Q: The target is glutathione transferase from Fagus sylvatica: MRVLAAIYEKELDHEFDLVDMGAGEDKNKYFPSHIPFGQIPSFEDEDLNHFESRAFNTYIAYEYADKGTQLIYKDSKKMAMASVWMDVESQQFDQTASKLVWELLAKPVLLDMSTDTADVEENEAKLAKILDVYESRLAQSKYLGGECFTLADLHHLPTIHYLMGTQSKKLFDSRPHVNAWIADISARPAWLKVLDWQFAKQTVRN

The starting minibinder is: MSVAELFREVLEYVKNGEEEKIIEALEELLEEGDESRVNRLIFLIHFFGGNDSLYIRALKMKRRFFRRRR

This is the structural model for those sequences.
């Protein structure tokens, strides 16, 4: 989801053969891939066999800096601030939020496993503290990294999307600047195209 | 095999990096025509796999099967 969101923000959907065909589109229509995903630089050694989506998105944001949404700052001081929040996302937000997606969504809905309520309580408490930091930041800044939407915001989208379907939604809704930020970033056309690829995620009605 | 048993098995394939077995499971679900189960499998690939090339490949396979079929 992170990679797909970045590809659409950068307007690289033709390069990756990701043009939205839509329901009911004429099956005669297709676009030949100009740049298969395998032509994007990848690391082939053992330490890098699992190319991380955040690293890939950083690469395409710099490589295609002049195409579509910039997702980074050219100014080094502004980019240093955005990088701080990219680290906060990966090292703090995602660490806690992913455990909640596992316990509240994957286990009970997909795997028929019982939720560990003690683990949920612990990680909701941790997430609440992280979101208090976000609330204070977003009271002073339109986006986490500054005035513009960047990778610092974009990288939150998949995990927030999943958590908004769980009891942890209350943690976001109770924080007005966080809630407004989620509404803003979730309404982006590029993200809506990602959801169209995954649109049945919420059709999992038991 | 139940749906939950299948998804637990696929999660083990994800943990072990067994891409061919994940693709085989996806192809079986596509042949059954169950888009909801296909989407659940793609969720497991995406959220737990960390393999973005496989995730995008799976999305392309789904789109081609349901939208381009003759």
């Amino acid at each position: 989801m992170r990679v797909l969101a970045a590809i659409y923000e950068k307007e690289l959907d033709h390069e990756f053969d990701l043009v939205d065909m839509g329901a009911g589109e004429d099956k005669n229509k297709y676009f030949p891939s100009h740049i298969p995903f395998g032509q994007i630089p990848s690391f082939e050694d053992e330490d890098l066999n699992h190319f991380e989506s955040r690293a890939f998105n950083t690469y395409i944001a710099y490589e295609y800096a002049d195409k579509g949404t910039q997702l980074i700052y050219k100014d080094s001081k502004k980019m240093a601030m955005a990088s701080v929040w990219m680290d906060v996302e990966s090292q703090q937000f995602d660490q806690t939020a992913s455990k909640l997606v596992w316990e509240l969504l994957a286990k009970p809905v997909l795997l028929d496993m019982s939720t560990d309520t003690a683990d949920v309580e612990e990680n909701e408490a941790k997430l609440a503290k992280i979101l208090d930091v976000y609330e204070s930041r977003l009271a002073q800044s339109k986006y986490l990294g500054g005035e513009c939407f960047t990778l610092a915001d974009l990288h939150h989208l998949p995990t927030i999307h999943y958590l908004m379907g769980t009891q942890s939604k209350k943690l976001f809704d109770s924080r007005p600047h966080v809630n407004a930020w989620i509404a803003d970033i979730s309404a982006r056309p590029a993200w809506l195209k990602v959801l169209d690829w995954q649109f049945a995620k919420q059709t999992v009605r038991n | 095999m139940s749906v939950a048993e299948l998804f637990r098995e696929v999660l083990e394939y994800v943990k072990n990096g067994e891409e061919e077995k994940i693709i085989e499971a996806l192809e079986e679900l596509l042949e059954e025509g169950d888009e909801s189960r296909v989407n659940r499998l793609i969720f497991l690939i995406h959220f737990f796999g960390g393999n973005d090339s496989l995730y995008i490949r799976a999305l392309k396979m789904k789109r081609r099967f349901f939208r381009r079929r003759r």

A: All structures and binding effects discussed here are computed predictions, not measurements.

Q: Give me a call on H46D: keep, cut, or indifferent?

A: Keep; predicted binding improves greatly, and this becomes the template, the design that further mutations build on. Like histidine, the binder's Asp46 touches target Met1 and hydrogen-bonds to its backbone, but it leaves target Tyr162, and the binder shifts. A smaller, acidic side chain may fit better beside Met1.

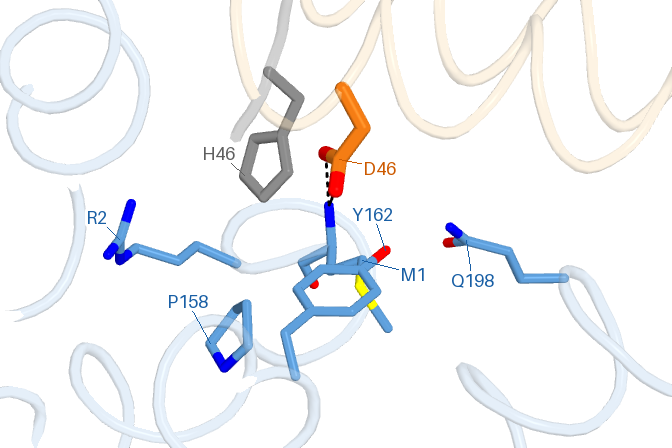
H46D, with the old side chain gray, the new one orange, and target residues including Met1 and Tyr162 blue. Here and below, any dashes link polar atoms that lie close in one sampled model; a bond that most other predictions lack is treated as absent in the text.

Q: Is the binder worse than the template after L59A?

A: Yes, it is predicted to bind far worse. Binder Leu59 rests against target Trp197 and Gln198, whereas alanine reaches only Trp197. The lost packing probably outweighs a new hydrogen bond from binder Asp46 to target Tyr162.

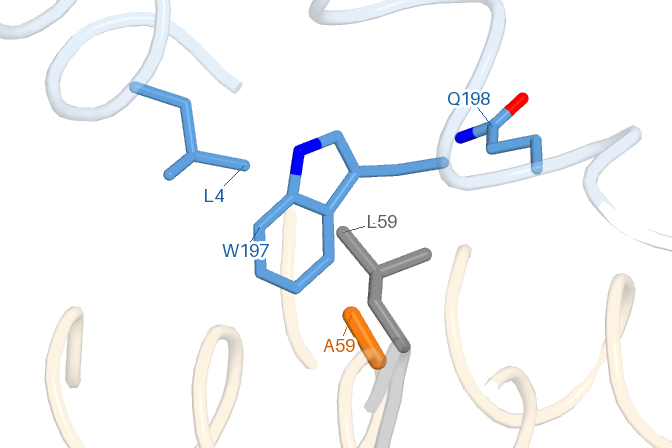
L59A beside target Leu4, Trp197 and Gln198.

Q: For K15R with F47Q, which way does binding move, if at all?

A: Downward, in the prediction. Binder Phe47 lies against target Ser98, Val101 and Tyr162; glutamine retains only Tyr162, and the binder moves. Binder position 15 merely grazes the target either way, so losing the aromatic ring is the likelier cause.

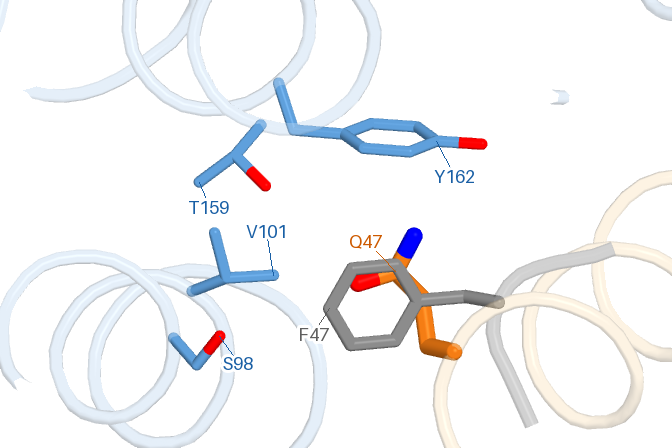
F47Q among target Ser98, Val101, Thr159 and Tyr162.

Q: With D52S and I56L, would the binder hold on more firmly?

A: Yes, more firmly as modelled, and this is the new template. Binder Ser52 keeps the aspartate's contact with target Val3, gives up target Phe31 and Ser53, and hydrogen-bonds to target Glu52. Binder Leu56 settles against Phe31, where isoleucine only brushed target Val3 and Ile7. The binder repositions, its Tyr55 bonding to target Met1 and its Arg57 to target Tyr30. Removing a negative charge near Glu52 may help, but neither mutation is tested alone.

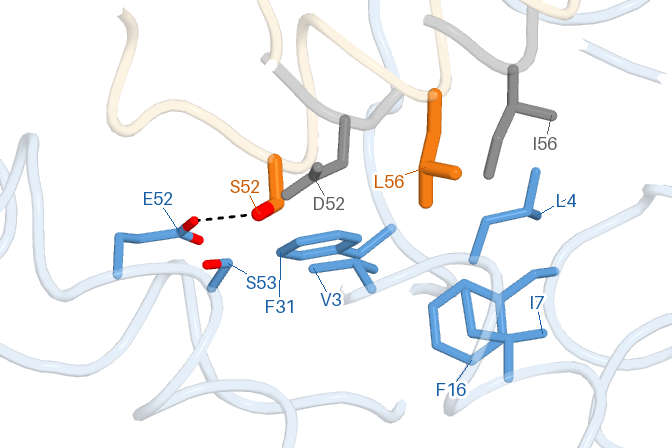
D52S and I56L near target Val3, Phe31 and Glu52.

Q: Is the version with L59A and R67E a better binder than the template?

A: No, it is expected to be poorer. Binder Ala59 again loses target Gln198. Binder Arg67 hardly reaches target Met21, and its replacement puts a negative charge near target Asp20. Either could hurt, though the earlier L59A result points to lost packing.

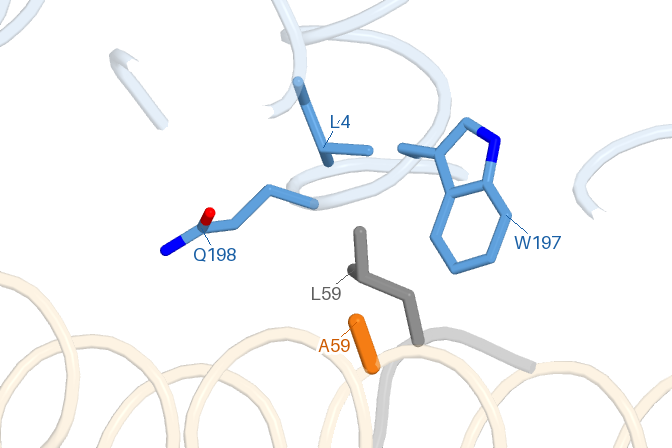
L59A with target Trp197 and Gln198.

Q: Is the variant with S53R and R67E a weaker or stronger partner?

A: Neither, by prediction, so the template stays. Binder residue 53 touches target Phe31 as either serine or arginine. Binder Glu67 seems tolerated near target Asp20, as does the loss of binder Arg57's hydrogen bond to target Tyr30.

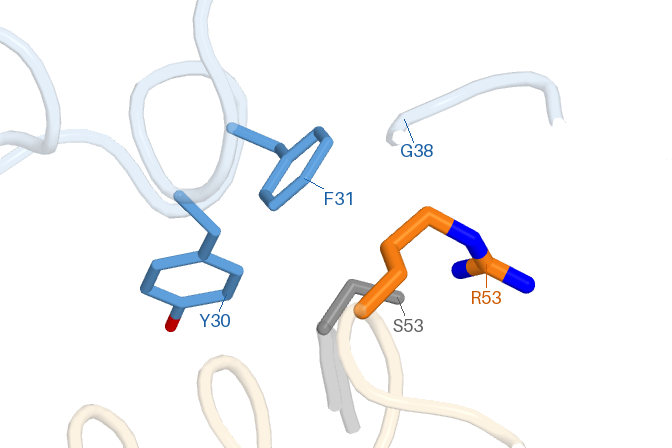
S53R near target Tyr30, Phe31 and Gly38.

Q: Your call on A4L with R68I: keep, cut, or indifferent?

A: Cut; computed binding worsens. Binder Leu4 keeps alanine's contact with target Leu111 and adds Asp112, while binder residue 68 has no lasting contact in either form. Elsewhere, binder Ser53 and Arg57 let go of target Phe31 and Tyr30. Extra bulk at position 4 might disturb the fit, but the cause is unclear.

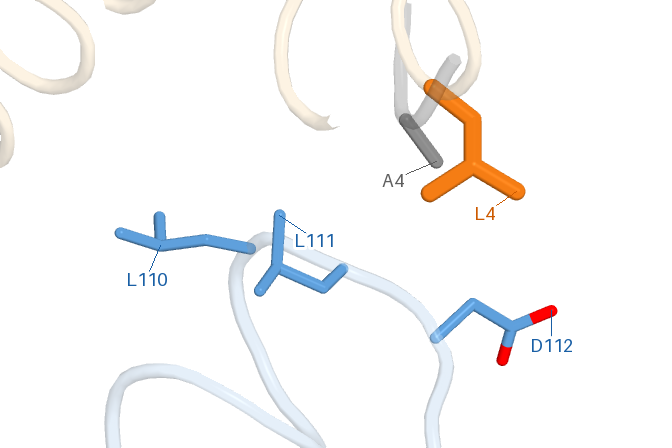
A4L beside target Leu110, Leu111 and Asp112.

Q: Does K15R alone make a worse binder than the template?

A: No, predicted binding is about the same, and the mutation is not kept. Binder Lys15 has no stable contact, and arginine only skims target Trp102. That supports F47Q as the cause of the earlier decline, although the template has since changed.

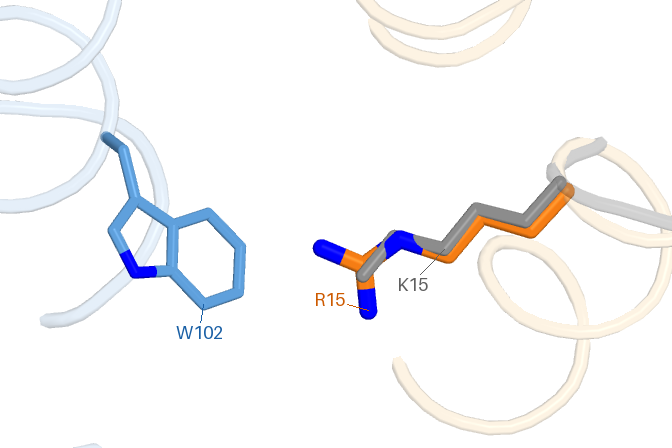
K15R near target Trp102.

Q: For S53R alone, what is the direction of any change?

A: None is predicted, so serine stays. Both side chains meet target Phe31, and arginine's length and charge apparently add little. Binder Gly50 gains a backbone hydrogen bond to target Asn49, while binder Arg57 loses its bond to target Tyr30.

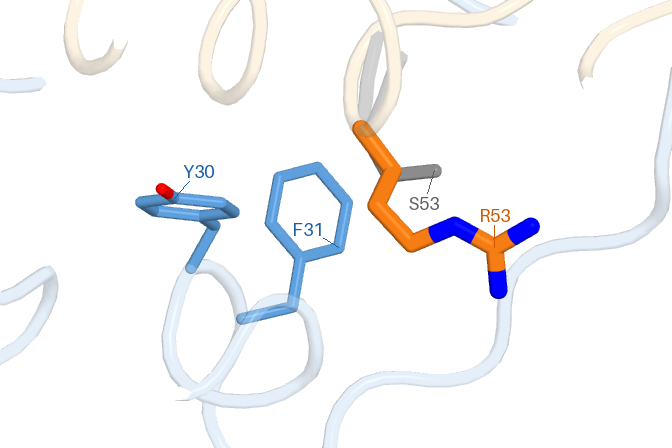
S53R beside target Tyr30 and Phe31.

Q: Would R8Y with K62W give a firmer hold?

A: No, the modelled hold is far weaker. Binder Arg8 and Lys62 donate hydrogen bonds to the target backbone at Leu111 and Trp197, respectively. Both bonds vanish: binder Tyr8 lies against target Met113, binder Trp62 against target Trp197 and Gln198, and the binder shifts. Aromatic packing seems a poor substitute, though the blame cannot be divided.

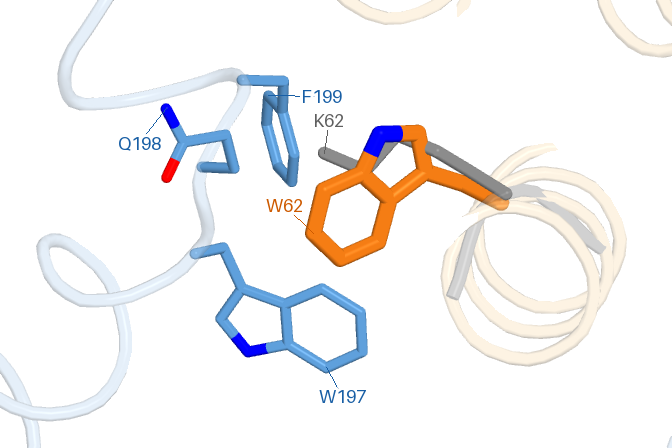
K62W by target Trp197, Gln198 and Phe199, with the old binder laid onto the new pose.

Q: Is the version with only R67E better than the template?

A: No, they are predicted to be on par, and arginine stays. Binder residue 67 trades a glancing contact with target Met21 for a like charge near target Asp20, at no evident cost. This suggests L59A drove the loss when the two were paired.

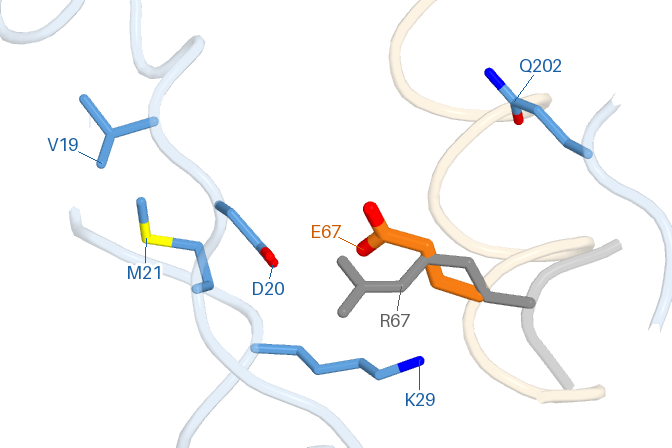
R67E near target Asp20 and Met21.

Q: Do I42Q and L56I make a weaker or stronger partner?

A: Much weaker, the prediction says. Binder residue 42 scarcely reaches target Gln198 either way. Binder Ile56 loses leucine's contact with target Phe31, the binder moves, and its Ser53 and Arg57 leave target Phe31 and Tyr30. Isoleucine branches closer to the backbone and may fit less well, although I42Q could contribute.

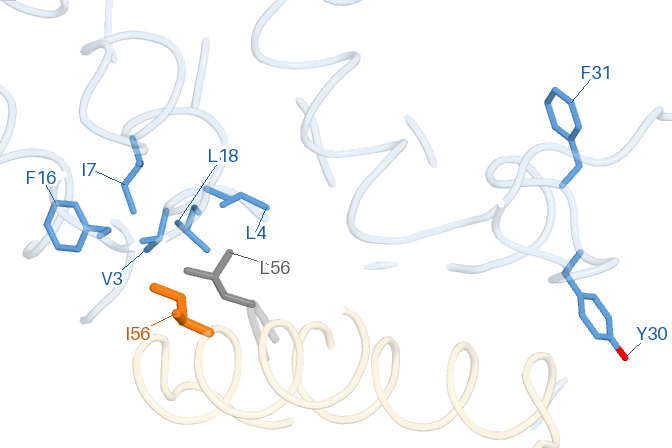
L56I among target Val3, Leu18, Tyr30 and Phe31.

Q: Keep, cut, or indifferent on E35Q?

A: Indifferent; computed binding is flat, so the template stands. Binder Gln35 keeps glutamate's contact with target Lys201 and adds a hydrogen bond to the backbone of target Gln202. Losing the negative charge beside a lysine may offset that gain.

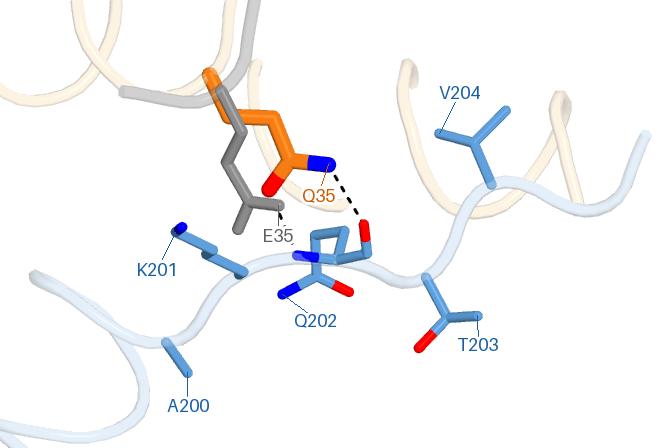
E35Q beside target Lys201 and Gln202.

Q: Is the binder worse after N16S and G50Q?

A: No, it is expected to bind about as well, and neither is carried forward. Binder residue 16 has no steady contact before or after. Binder Gln50 leans on target Glu52, which glycine only grazes, but contacts with target Tyr30 and Phe31 disappear, perhaps cancelling the benefit.

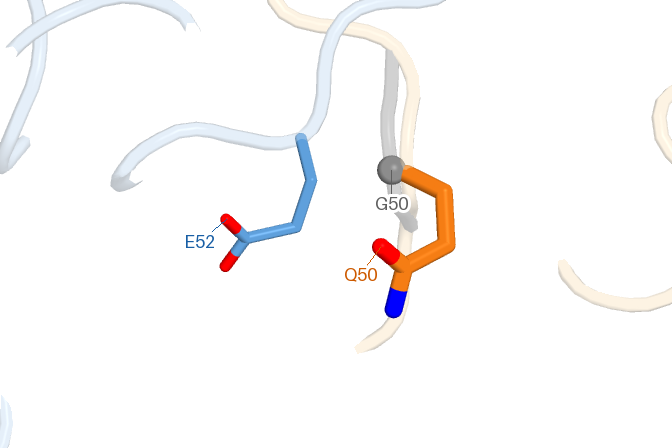
G50Q by target Glu52, with the old binder laid onto the new pose.

Q: Which way, if any, does binding go with F7I and F43Y?

A: Sharply downward, as predicted. Binder Phe43 nestles among target Val101, Leu105, Leu110 and Tyr162; tyrosine loses Val101, perhaps because its hydroxyl suits this greasy patch poorly. Binder Ile7 rests on target Leu111, which phenylalanine only brushed. The binder also shifts, its Phe47 leaving Tyr162, and either mutation could be responsible.

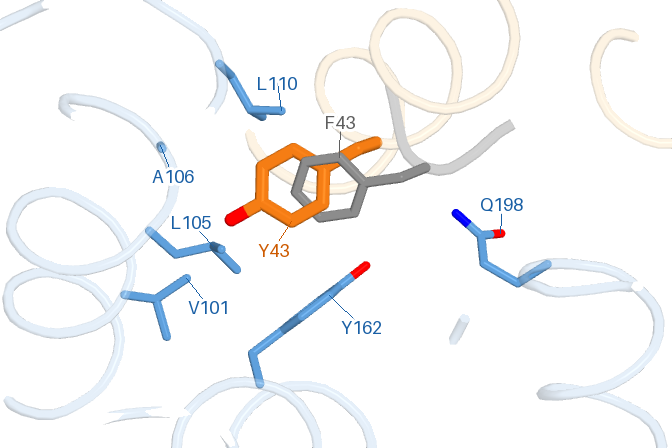
F43Y among target Val101, Leu105, Leu110 and Tyr162.

Q: Would the binder grip more firmly with A4Y and D46I?

A: No, far less firmly, by prediction. In the template, binder Ala4 touches target Leu111 and binder Asp46 hydrogen-bonds to target Met1. The variant cannot be placed reliably, so its contacts are unknown. Tyrosine may be too bulky, and isoleucine's side chain cannot form that bond.

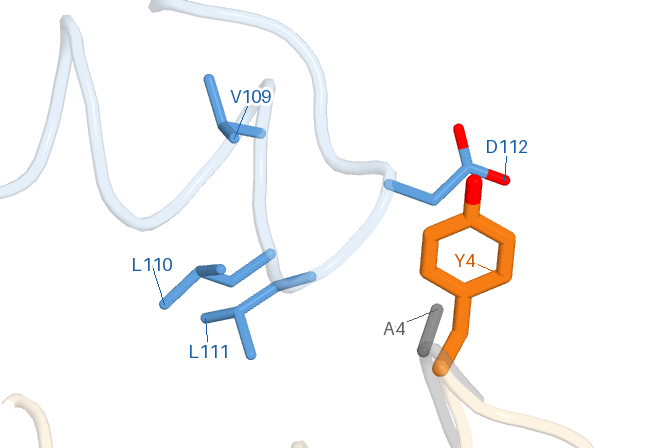
A4Y near target Leu110, Leu111 and Asp112, with the variant laid onto the earlier design's pose.

Q: Which design comes out best overall?

A: The one carrying H46D, D52S and I56L. It is predicted to bind far better than the start, with a confidently modelled interface. Its sequence is: MSVAELFREVLEYVKNGEEEKIIEALEELLEEGDESRVNRLIFLIDFFGGNSSLYLRALKMKRRFFRRRR

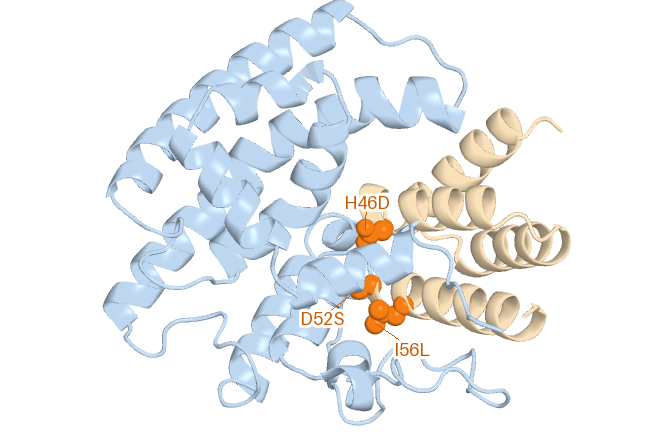
The final complex, with the target pale blue, the binder pale orange, and the H46D, D52S and I56L side chains as orange spheres.

Q: What does this target want from a binder?

A: The predictions favor a hydrophobic center, with binder Phe43, Phe47 and Phe48 covering the target surface around Val101, Trp102, Leu110 and Tyr162. They also favor leucines at binder positions 56 and 59, against target Phe31 and Trp197, respectively.

Around these, they favor hydrogen bonds: binder Asp46 and Tyr55 to the backbone of target Met1, a small neutral Ser52 to target Glu52, and the binder's long Arg8 and Lys62 to the target backbone at Leu111 and Trp197. Binder positions 15, 16, 35, 50, 53 and 67 tolerate the mutations tried without gaining from them.

The clearest thing to avoid is shortening binder Leu59. On the less certain evidence of paired mutations, the predictions also disfavor added polarity at binder positions 43 and 47, bulk at 4, aromatics at 8 and 62, and isoleucine at 46 or 56.